Antibody Fv mutations against a DUF2513 domain-containing protein

The target is a DUF2513 domain-containing protein from Gammaproteobacteria. The site spans a charged helix near its N-terminus, an alanine-rich helical stretch near its C-terminus, and neighbouring loops.

Target sequence: MKRDWGLIRDLLEHLESLGFGQHWEARELPGHCREAVAYHLQLLNQAQLLCGSVQHSWTGQEQWVVHHLTLAGHDLLDRLRQESAAAAVPVRKSA

Starting Fv: VH: EVQLVQSGAEVKKPGSSVKVSCKASGYTFIDYEISWVRQAPGQGLEWMGEIDIEDGTTYYAQKFQGRVTITADESTSTAYMELSSLRSEDTAVYYCARPTVSDRYFAYWGQGTLVTVSS VL: NFMLTQPHSVSESPGKTVTISCTRSSGSITSGLVQWYQQRPGSAPTTVIYRNNERPSGVPDRFSGSIDSSSNSASLTISGLKTEDEADYYCQSYDSSLSATVFGGGTKLTVL

Backbone model:
Amino acid sequence: MKRDWGLIRDLLEHLESLGFGQHWEARELPGHCREAVAYHLQLLNQAQLLCGSVQHSWTGQEQWVVHHLTLAGHDLLDRLRQESAAAAVPVRKSA
Amino acid sequence: EVQLVQSGAEVKKPGSSVKVSCKASGYTFIDYEISWVRQAPGQGLEWMGEIDIEDGTTYYAQKFQGRVTITADESTSTAYMELSSLRSEDTAVYYCARPTVSDRYFAYWGQGTLVTVSS
Amino acid sequence: NFMLTQPHSVSESPGKTVTISCTRSSGSITSGLVQWYQQRPGSAPTTVIYRNNERPSGVPDRFSGSIDSSSNSASLTISGLKTEDEADYYCQSYDSSLSATVFGGGTKLTVL
């Protein structure tokens, strides 16, 4: 399964939207299946971009529980936002 | 600054092929996909396909599957779109476009290449 | 896969507000993010809205985007219309199941 930067951004934004003391029991997101979400949460956790854990069901199914972004997770989201916002302006720099 | 500069206009006969180039500058070429979008005279935008430059993976719209080939040359920072078995309805302006990393919107567009297919 | 349907044309007077709709034919409009492009005659398209409602730097705040799940549609709203807003407008979304980009049919905006 390849990295999906759109899904990474959607996950980062979803986690940013959580209130203090809330958590997310991970499921699919619009346009992204449960397996893709779980895979990307694993990548983000391994990169220390979020704080969460995996729980196992009685069938051995993995269930991600995510609490918040780390500071590095917030920084990545800020860079993705800046890239998106700046990219659509044709360069009209005077300098 | 990000620029996409396309090859010049072409006039083709039915049954032939056309290959349009798109030279990219102002960014790291392998970090972004390149898409191809066409527009027939007086008509809307139609996505044809894209290439992930880093690994060479291509995706084609079902309508064009089998007729379109998208390639890239990293050494020249140039993407190519080749359309075969041309028909008069393939007369269009062909654009290359580059998305943002995370948003799948086309932030940068080439100037367009008019391809005219006539007997 | 799905289609995105737009009105063929809309018109309105300078200073007024116009809304251009973009209706998804199958599946939910919320299953993909919606972008909006402006195209003037003889020019390549430029982005005015991305991620449903975000504006790129330099796009005036009189351009706004919205999603309506109940009608399965997206909308581009342009307030305080100026004659320079006269252009073709396209919505765009992504079909993740096909790894394919989908454009709406386009809307010609005339500012009278």
């Amino acid at each position: 399964m390849k990295r999906d930067w759109g899904l990474i951004r959607d996950l980062l934004e979803h986690l940013e939207s959580l209130g203090f003391g809330q958590h997310w029991e991970a499921r699919e997101l619009p346009g992204h299946c449960r397996e893709a979400v779980a895979y990307h949460l694993q990548l983000l956790n391994q990169a220390q971009l979020l704080c969460g854990s995996v729980q196992h069901s009685w069938t051995g199914q993995e269930q991600w529980v995510v609490h918040h972004l780390t500071l590095a997770g917030h920084d990545l989201l800020d860079r993705l936002r800046q890239e998106s916002a700046a990219a659509a302006v044709p360069v009209r720099k005077s300098a | 600054e990000v620029q996409l500069v396309q090859s010049g206009a072409e006039v083709k006969k039915p049954g032939s092929s056309v290959k349009v180039s798109c030279k990219a500058s102002g960014y790291t070429f392998i970090d972004y996909e390149i898409s191809w979008v066409r527009q027939a005279p007086g008509q809307g935008l139609e996505w044809m396909g894209e290439i992930d430059i880093e690994d060479g993976t291509t995706y084609y719209a079902q309508k064009f599957q089998g007729r379109v080939t998208i390639t890239a040359d990293e050494s020249t920072s140039t993407a190519y779109m080749e359309l075969s078995s041309l028909r008069s309805e393939d007369t269009a302006v062909y654009y290359c476009a580059r998305p943002t990393v995370s948003d799948r919107y086309f932030a940068y567009w080439g100037q367009g290449t008019l391809v005219t297919v006539s007997s | 896969n799905f289609m995105l349907t737009q009105p063929h044309s809309v018109s309105e007077s300078p200073g007024k507000t116009v809304t251009i709709s973009c209706t998804r034919s199958s599946g939910s409009i919320t299953s993909g993010l919606v972008q909006w492009y402006q195209q003037r005659p003889g020019s390549a398209p430029t982005t005015v809205i991305y991620r449903n409602n975000e504006r790129p730097s330099g796009v005036p705040d009189r351009f706004s985007g919205s999603i309506d799940s109940s009608s399965n549609s997206a909308s581009l709203t342009i307030s305080g219309l100026k004659t320079e807003d006269e252009a073709d407008y396209y919505c765009q979304s992504y079909d993740s199941s096909l790894s394919a980009t989908v454009f709406g049919g386009g809307t010609k905006l005339t500012v009278l």

Residues are numbered sequentially along each chain, not by an antibody scheme. All structures and outcomes here are computed predictions, not laboratory measurements. Each trial mutates the template, meaning the best design so far, and is compared with it.

Trial 1. Heavy-chain Thr57→Trp in CDR-H2 and light-chain Tyr50→Trp in the framework together rank far worse. In the template, Thr57 only grazes target Lys2, while Tyr50 lies against target Ser84 and Ala85 and hydrogen-bonds to the Ala85 backbone. The variant cannot be placed reliably. Either indole may be too bulky, but their effects are not separated.

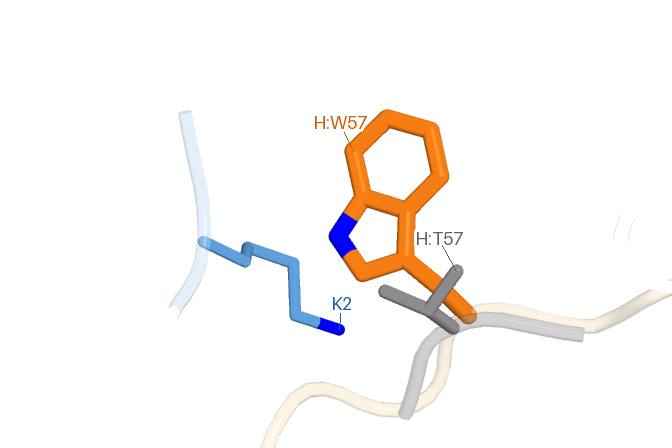
Heavy-chain Thr57→Trp near target Lys2, with the old side chain gray, the new one orange and target residues blue. Throughout, dashed lines are the polar contacts of just the one model drawn; the text counts only contacts that most of the models share.

Trial 2. With heavy-chain Asp103→Glu in CDR-H3 and light-chain Leu33→Tyr in CDR-L1, the Fv is predicted to bind better. Glu103 keeps the salt bridge to target Arg9 and the hydrogen bond to Ser84, though it approaches the like-charged Glu83. Where leucine hardly reaches target Asp10, tyrosine rests against it and adds a hydrogen bond. That polar pairing may explain the gain, but neither mutation is tested alone. Both enter the template.

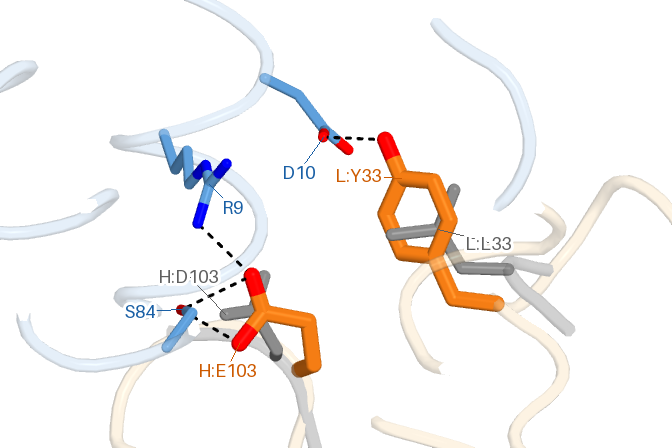
Heavy-chain Asp103→Glu and light-chain Leu33→Tyr with target Arg9, Asp10 and Ser84.

Trial 3. The predicted effect of heavy-chain Thr100→Lys and Val101→Asn, both in CDR-H3, is strongly negative. Thr100 brushes target Glu83 and Ser84, while Val101 sits against Trp5 and Glu83 and makes a backbone hydrogen bond to the latter. No dependable complex emerges. A polar amide may suit the target's tryptophan poorly, or the lysine may lack room.

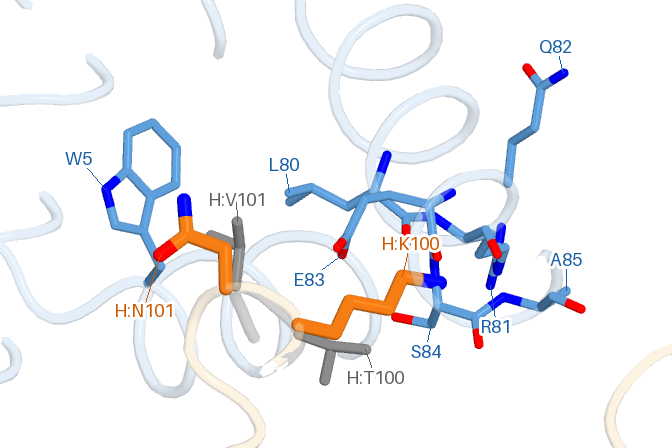
Heavy-chain Thr100→Lys and Val101→Asn beside target Trp5 and Leu80 through Ala85.

Trial 4. Pairing heavy-chain Thr100→His with light-chain Arg51→His in CDR-L2 is predicted to be very harmful. Thr100 makes little contact, but Arg51 forms salt bridges with target Asp10 and Glu13 while lying against the like-charged Arg9. The variant's placement is uncertain. Histidine, shorter and mostly neutral, probably cannot maintain those bridges.

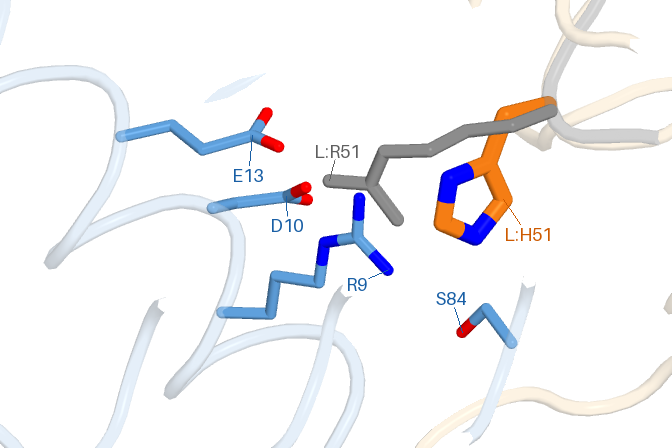
Light-chain Arg51→His with target Arg9, Asp10, Glu13 and Ser84.

Trial 5. Heavy-chain Ser102→Gly and Ala107→Gly, both in CDR-H3, rank far worse. Ser102 contacts target Arg9 and hydrogen-bonds to Ser84, and Ala107 meets target Ala87. Glycines remove both side chains and may loosen the loop, which could explain why no reliable binding mode appears.

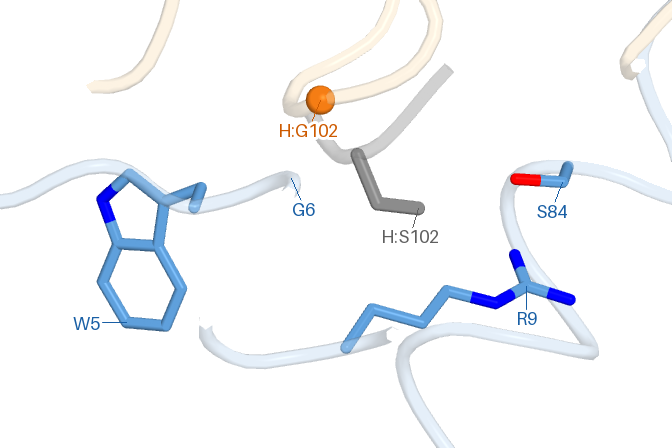
Heavy-chain Ser102→Gly among target Trp5, Gly6, Arg9 and Ser84.

Trial 6. Heavy-chain Ala107→Leu alone has a negative predicted effect. Its contact moves from target Ala87 to Ala86, while heavy-chain Tyr108 loses target Ala87 and light-chain Pro56 loses target Ala88. The larger side chain seems to disturb close packing along this stretch, and a new salt bridge from heavy-chain Asp52 to target Lys93 does not compensate.

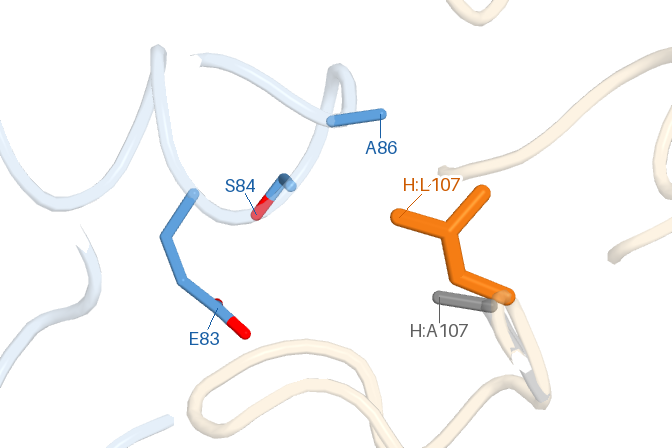
Heavy-chain Ala107→Leu with target Glu83, Ser84 and Ala86.

Trial 7. Heavy-chain Tyr32→Ser in CDR-H1 with light-chain Ser96→Arg in CDR-L3 ranks about the same. Arg96 turns marginal contacts into a salt bridge with target Asp4 and packing against His32, but Ser32 gives up the tyrosine's contact with target Glu83. The Fv also shifts, trading other contacts. Gains and losses may cancel, and the template stays.

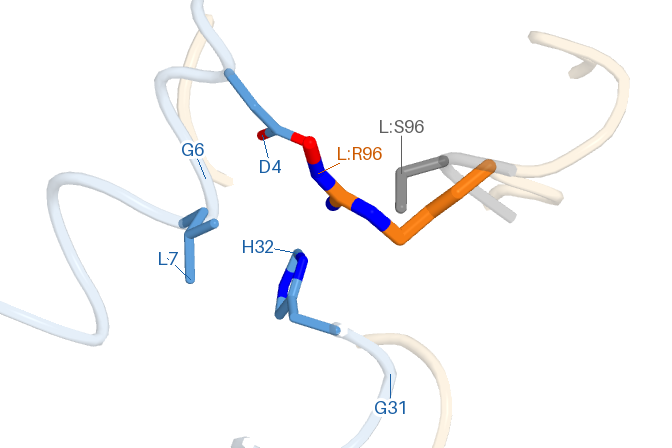
Light-chain Ser96→Arg near target Asp4, Gly31 and His32.

Trial 8. Light-chain Arg51→His, now by itself, is predicted to bind far worse. The arginine that bridges target Asp10 and Glu13 is gone, and again the Fv has no convincing placement. This mutation is enough to produce a drop like that in trial 4, leaving the effect of heavy-chain Thr100→His unknown.

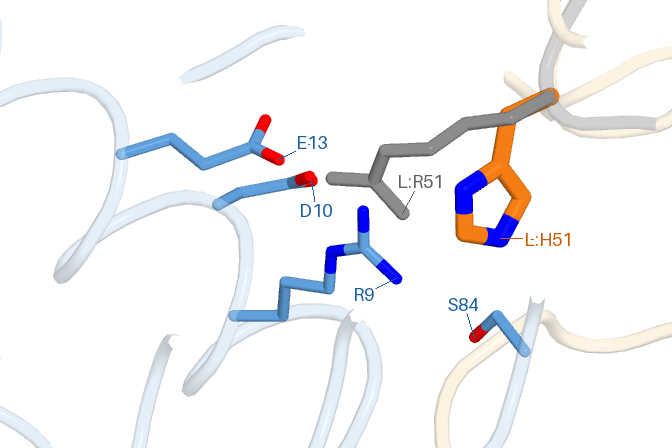
Light-chain Arg51→His beside target Arg9, Asp10, Glu13 and Ser84.

Trial 9. For heavy-chain Glu103→Thr plus light-chain Arg51→Ile, the predicted effect is strongly negative. Neutral side chains replace the charged partners of target Arg9, Asp10 and Glu13, and the complex cannot be modelled confidently. Given trial 8, losing the arginine may suffice, so the threonine's share is unclear.

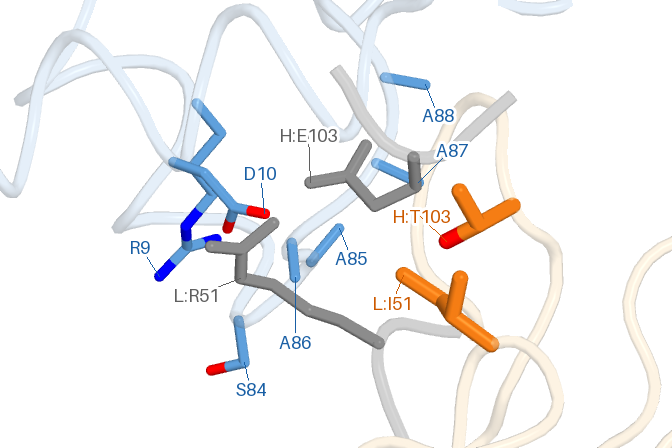
Light-chain Arg51→Ile and heavy-chain Glu103→Thr with target Arg9, Asp10 and Ser84 through Ala88.

Trial 10. Heavy-chain Val101→Leu ranks better. Leucine retains the contacts with target Trp5 and Glu83, including the backbone hydrogen bond, and its longer nonpolar side chain may fit more snugly. Elsewhere, heavy-chain Glu54 gains a salt bridge to target Arg3, and heavy-chain Glu103 no longer sits close to target Glu83. Leu101 is carried forward.

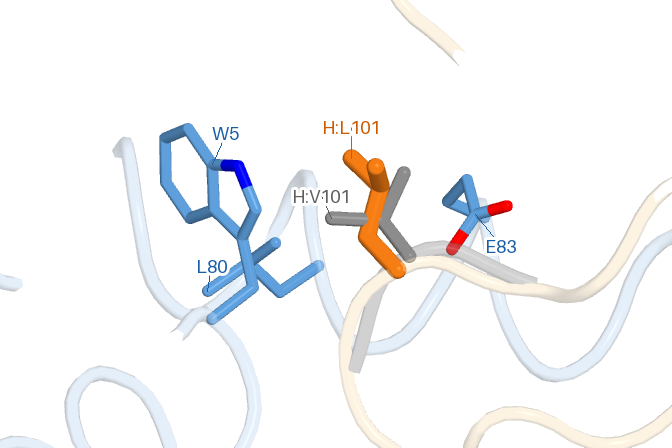
Heavy-chain Val101→Leu with target Trp5, Leu80 and Glu83.

Trial 11. Heavy-chain Tyr105→Met in CDR-H3 and light-chain Ser31→Asn in CDR-L1 are jointly predicted to be helpful. Methionine gives up a hydrogen bond to the target Ser84 backbone but covers Ala88 as well as Ser84 and Ala87, a plausible match of flexible chain to methyl groups. Where serine only skims the target loop, Asn31 meets Gly31 and hydrogen-bonds to its backbone. Either could drive the gain, and both join the template.

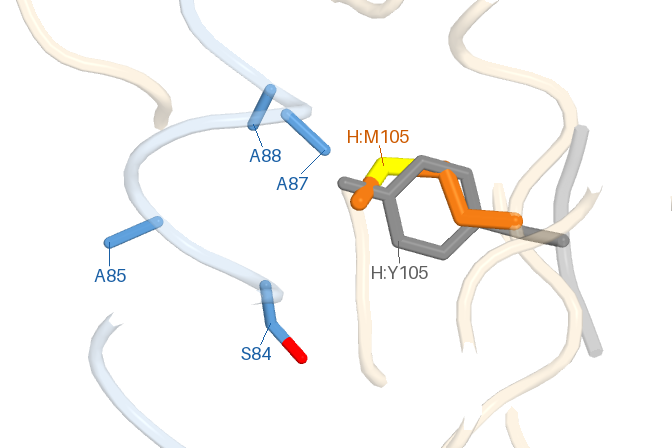
Heavy-chain Tyr105→Met with target Ser84, Ala85, Ala87 and Ala88.

Trial 12. Light-chain Ser96→Leu is predicted to bind worse. In this template the serine hydrogen-bonds to target Asp4, whereas leucine only grazes Asp4 and His32. Together with the arginine tolerated in trial 7, this suggests that the carboxylate prefers a polar partner.

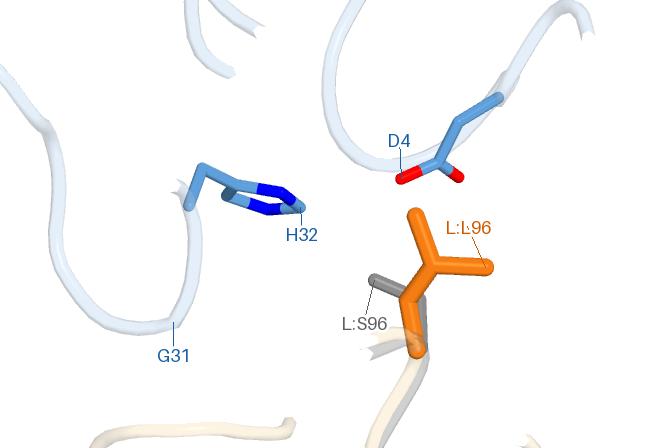
Light-chain Ser96→Leu near target Asp4, Gly31 and His32.

Trial 13. Light-chain Tyr50→Ala is predicted to be very harmful. The ring rests on target Ser84 and Ala88, while alanine makes no lasting contact. Heavy-chain Leu101, Met105 and Tyr108 also lose packing against target Glu83, Ala88 and Ala87 respectively, so this framework tyrosine appears to support the wider interface.

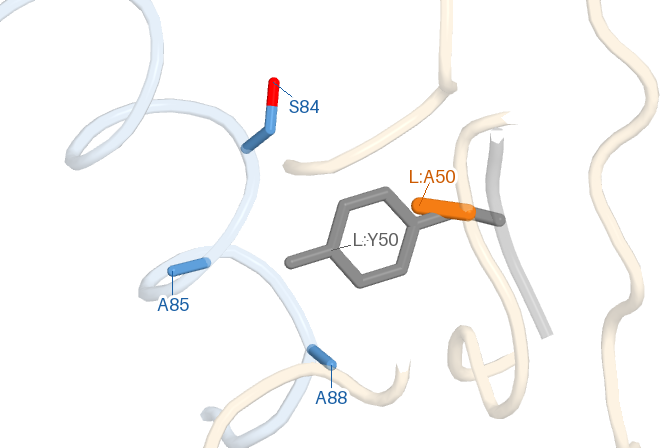
Light-chain Tyr50→Ala with target Ser84, Ala85 and Ala88.

Trial 14. Combining heavy-chain Asp55→Glu in CDR-H2 with heavy-chain Met105→Phe ranks worse. Despite keeping the charge, Glu55 loses the salt bridge to target Lys2, which pairs with heavy-chain Glu33 and Tyr59. The stiffer Phe105 keeps target Ala87 and Ala88 but loses Ser84. Either loss could be responsible.

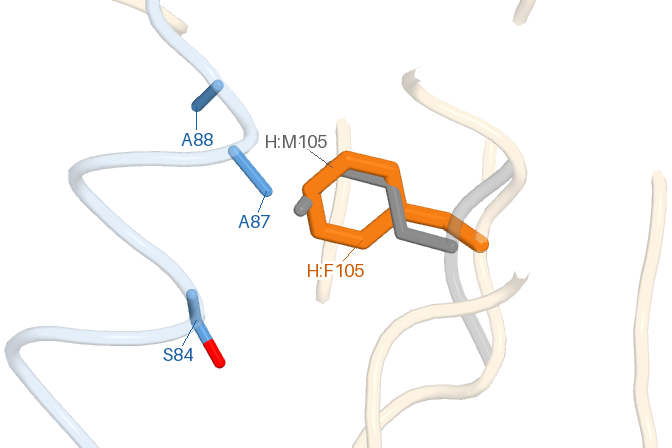
Heavy-chain Met105→Phe with target Ser84, Ala87 and Ala88.

Trial 15. Light-chain Thr30→Gly in CDR-L1 is predicted to be harmless, with no clear gain. Both residues merely brush target Pro30, so the side chain probably contributes little. The template is unchanged.

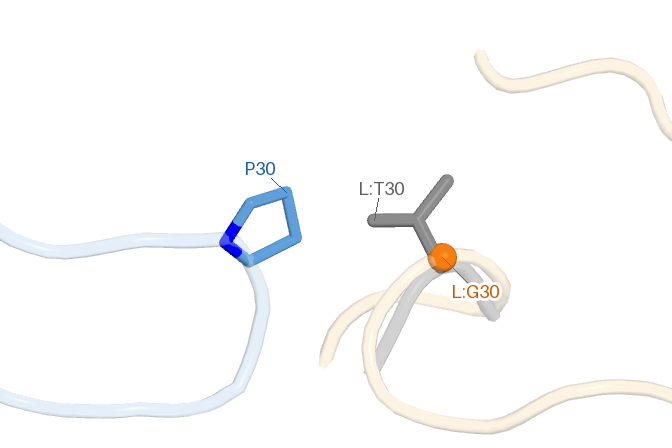
Light-chain Thr30→Gly beside target Pro30.

Trial 16. Heavy-chain Asp52→Ser in CDR-H2 and heavy-chain Leu101→Trp have a negative predicted effect. Serine cannot keep the salt bridge to target Lys2. Tryptophan holds the leucine's contacts and adds target Leu80, but heavy-chain Arg98 loses its salt bridge to target Glu83. The two lost bridges may outweigh the extra packing.

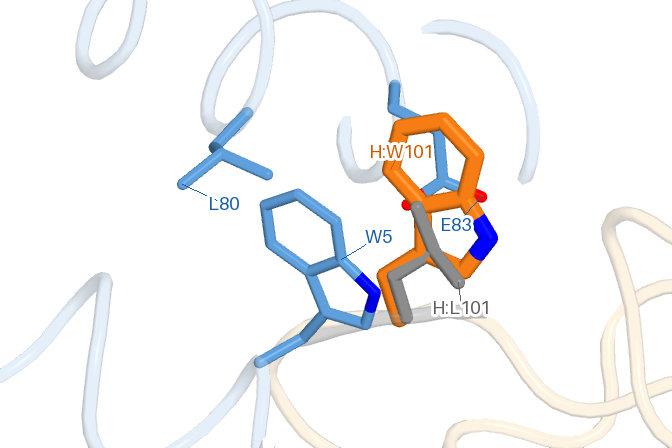
Heavy-chain Leu101→Trp with target Trp5, Leu80 and Glu83.

Trial 17. Light-chain Ser97→Glu in CDR-L3 leaves the ranking essentially unchanged. Either residue only skims target Gly31, and the added charge finds no evident partner. The mutation is not kept.

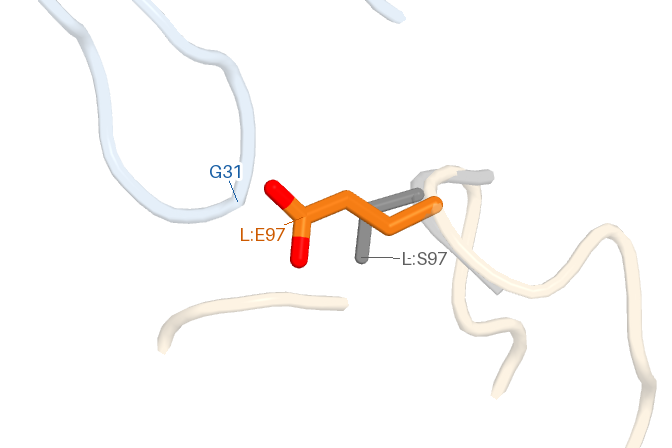
Light-chain Ser97→Glu beside target Gly31.

The best design is the template from trial 11, which ranks far better than the start and has a confidently predicted interface. It carries heavy-chain Val101→Leu, Asp103→Glu and Tyr105→Met, with light-chain Ser31→Asn and Leu33→Tyr.

Final Fv: VH: EVQLVQSGAEVKKPGSSVKVSCKASGYTFIDYEISWVRQAPGQGLEWMGEIDIEDGTTYYAQKFQGRVTITADESTSTAYMELSSLRSEDTAVYYCARPTLSERMFAYWGQGTLVTVSS VL: NFMLTQPHSVSESPGKTVTISCTRSSGSITNGYVQWYQQRPGSAPTTVIYRNNERPSGVPDRFSGSIDSSSNSASLTISGLKTEDEADYYCQSYDSSLSATVFGGGTKLTVL

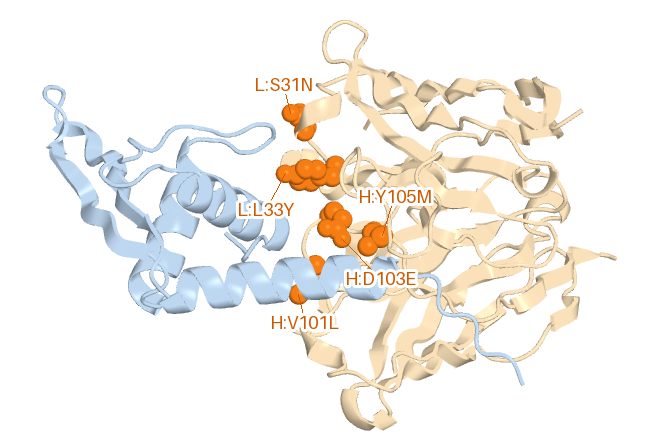
The final complex, with the target pale blue, the Fv pale orange and side chains that differ from the start as orange spheres.

At the target's N-terminal end, the predictions favor complementary charges. The clearest case is light-chain Arg51 against target Asp10 and Glu13. Heavy-chain Glu103 pairs with target Arg9, and heavy-chain Asp52 and Asp55 with target Lys2, though these are tested only in double mutations. Hydrogen-bonding side chains are favored nearby: light-chain Ser96 for target Asp4 and, less certainly, light-chain Tyr33 and Asn31 for target Asp10 and Gly31.

Along the C-terminal helix and adjacent target Trp5, the predictions favor close packing, with tyrosine at light-chain 50, leucine at heavy-chain 101, alanine at heavy-chain 107 and probably methionine at heavy-chain 105. They disfavor replacing light-chain Arg51, truncating light-chain Tyr50, and putting leucine at light-chain 96 or heavy-chain 107. The paired glycines in CDR-H3 also fare poorly, while peripheral light-chain positions 30 and 97 tolerate the mutations tried.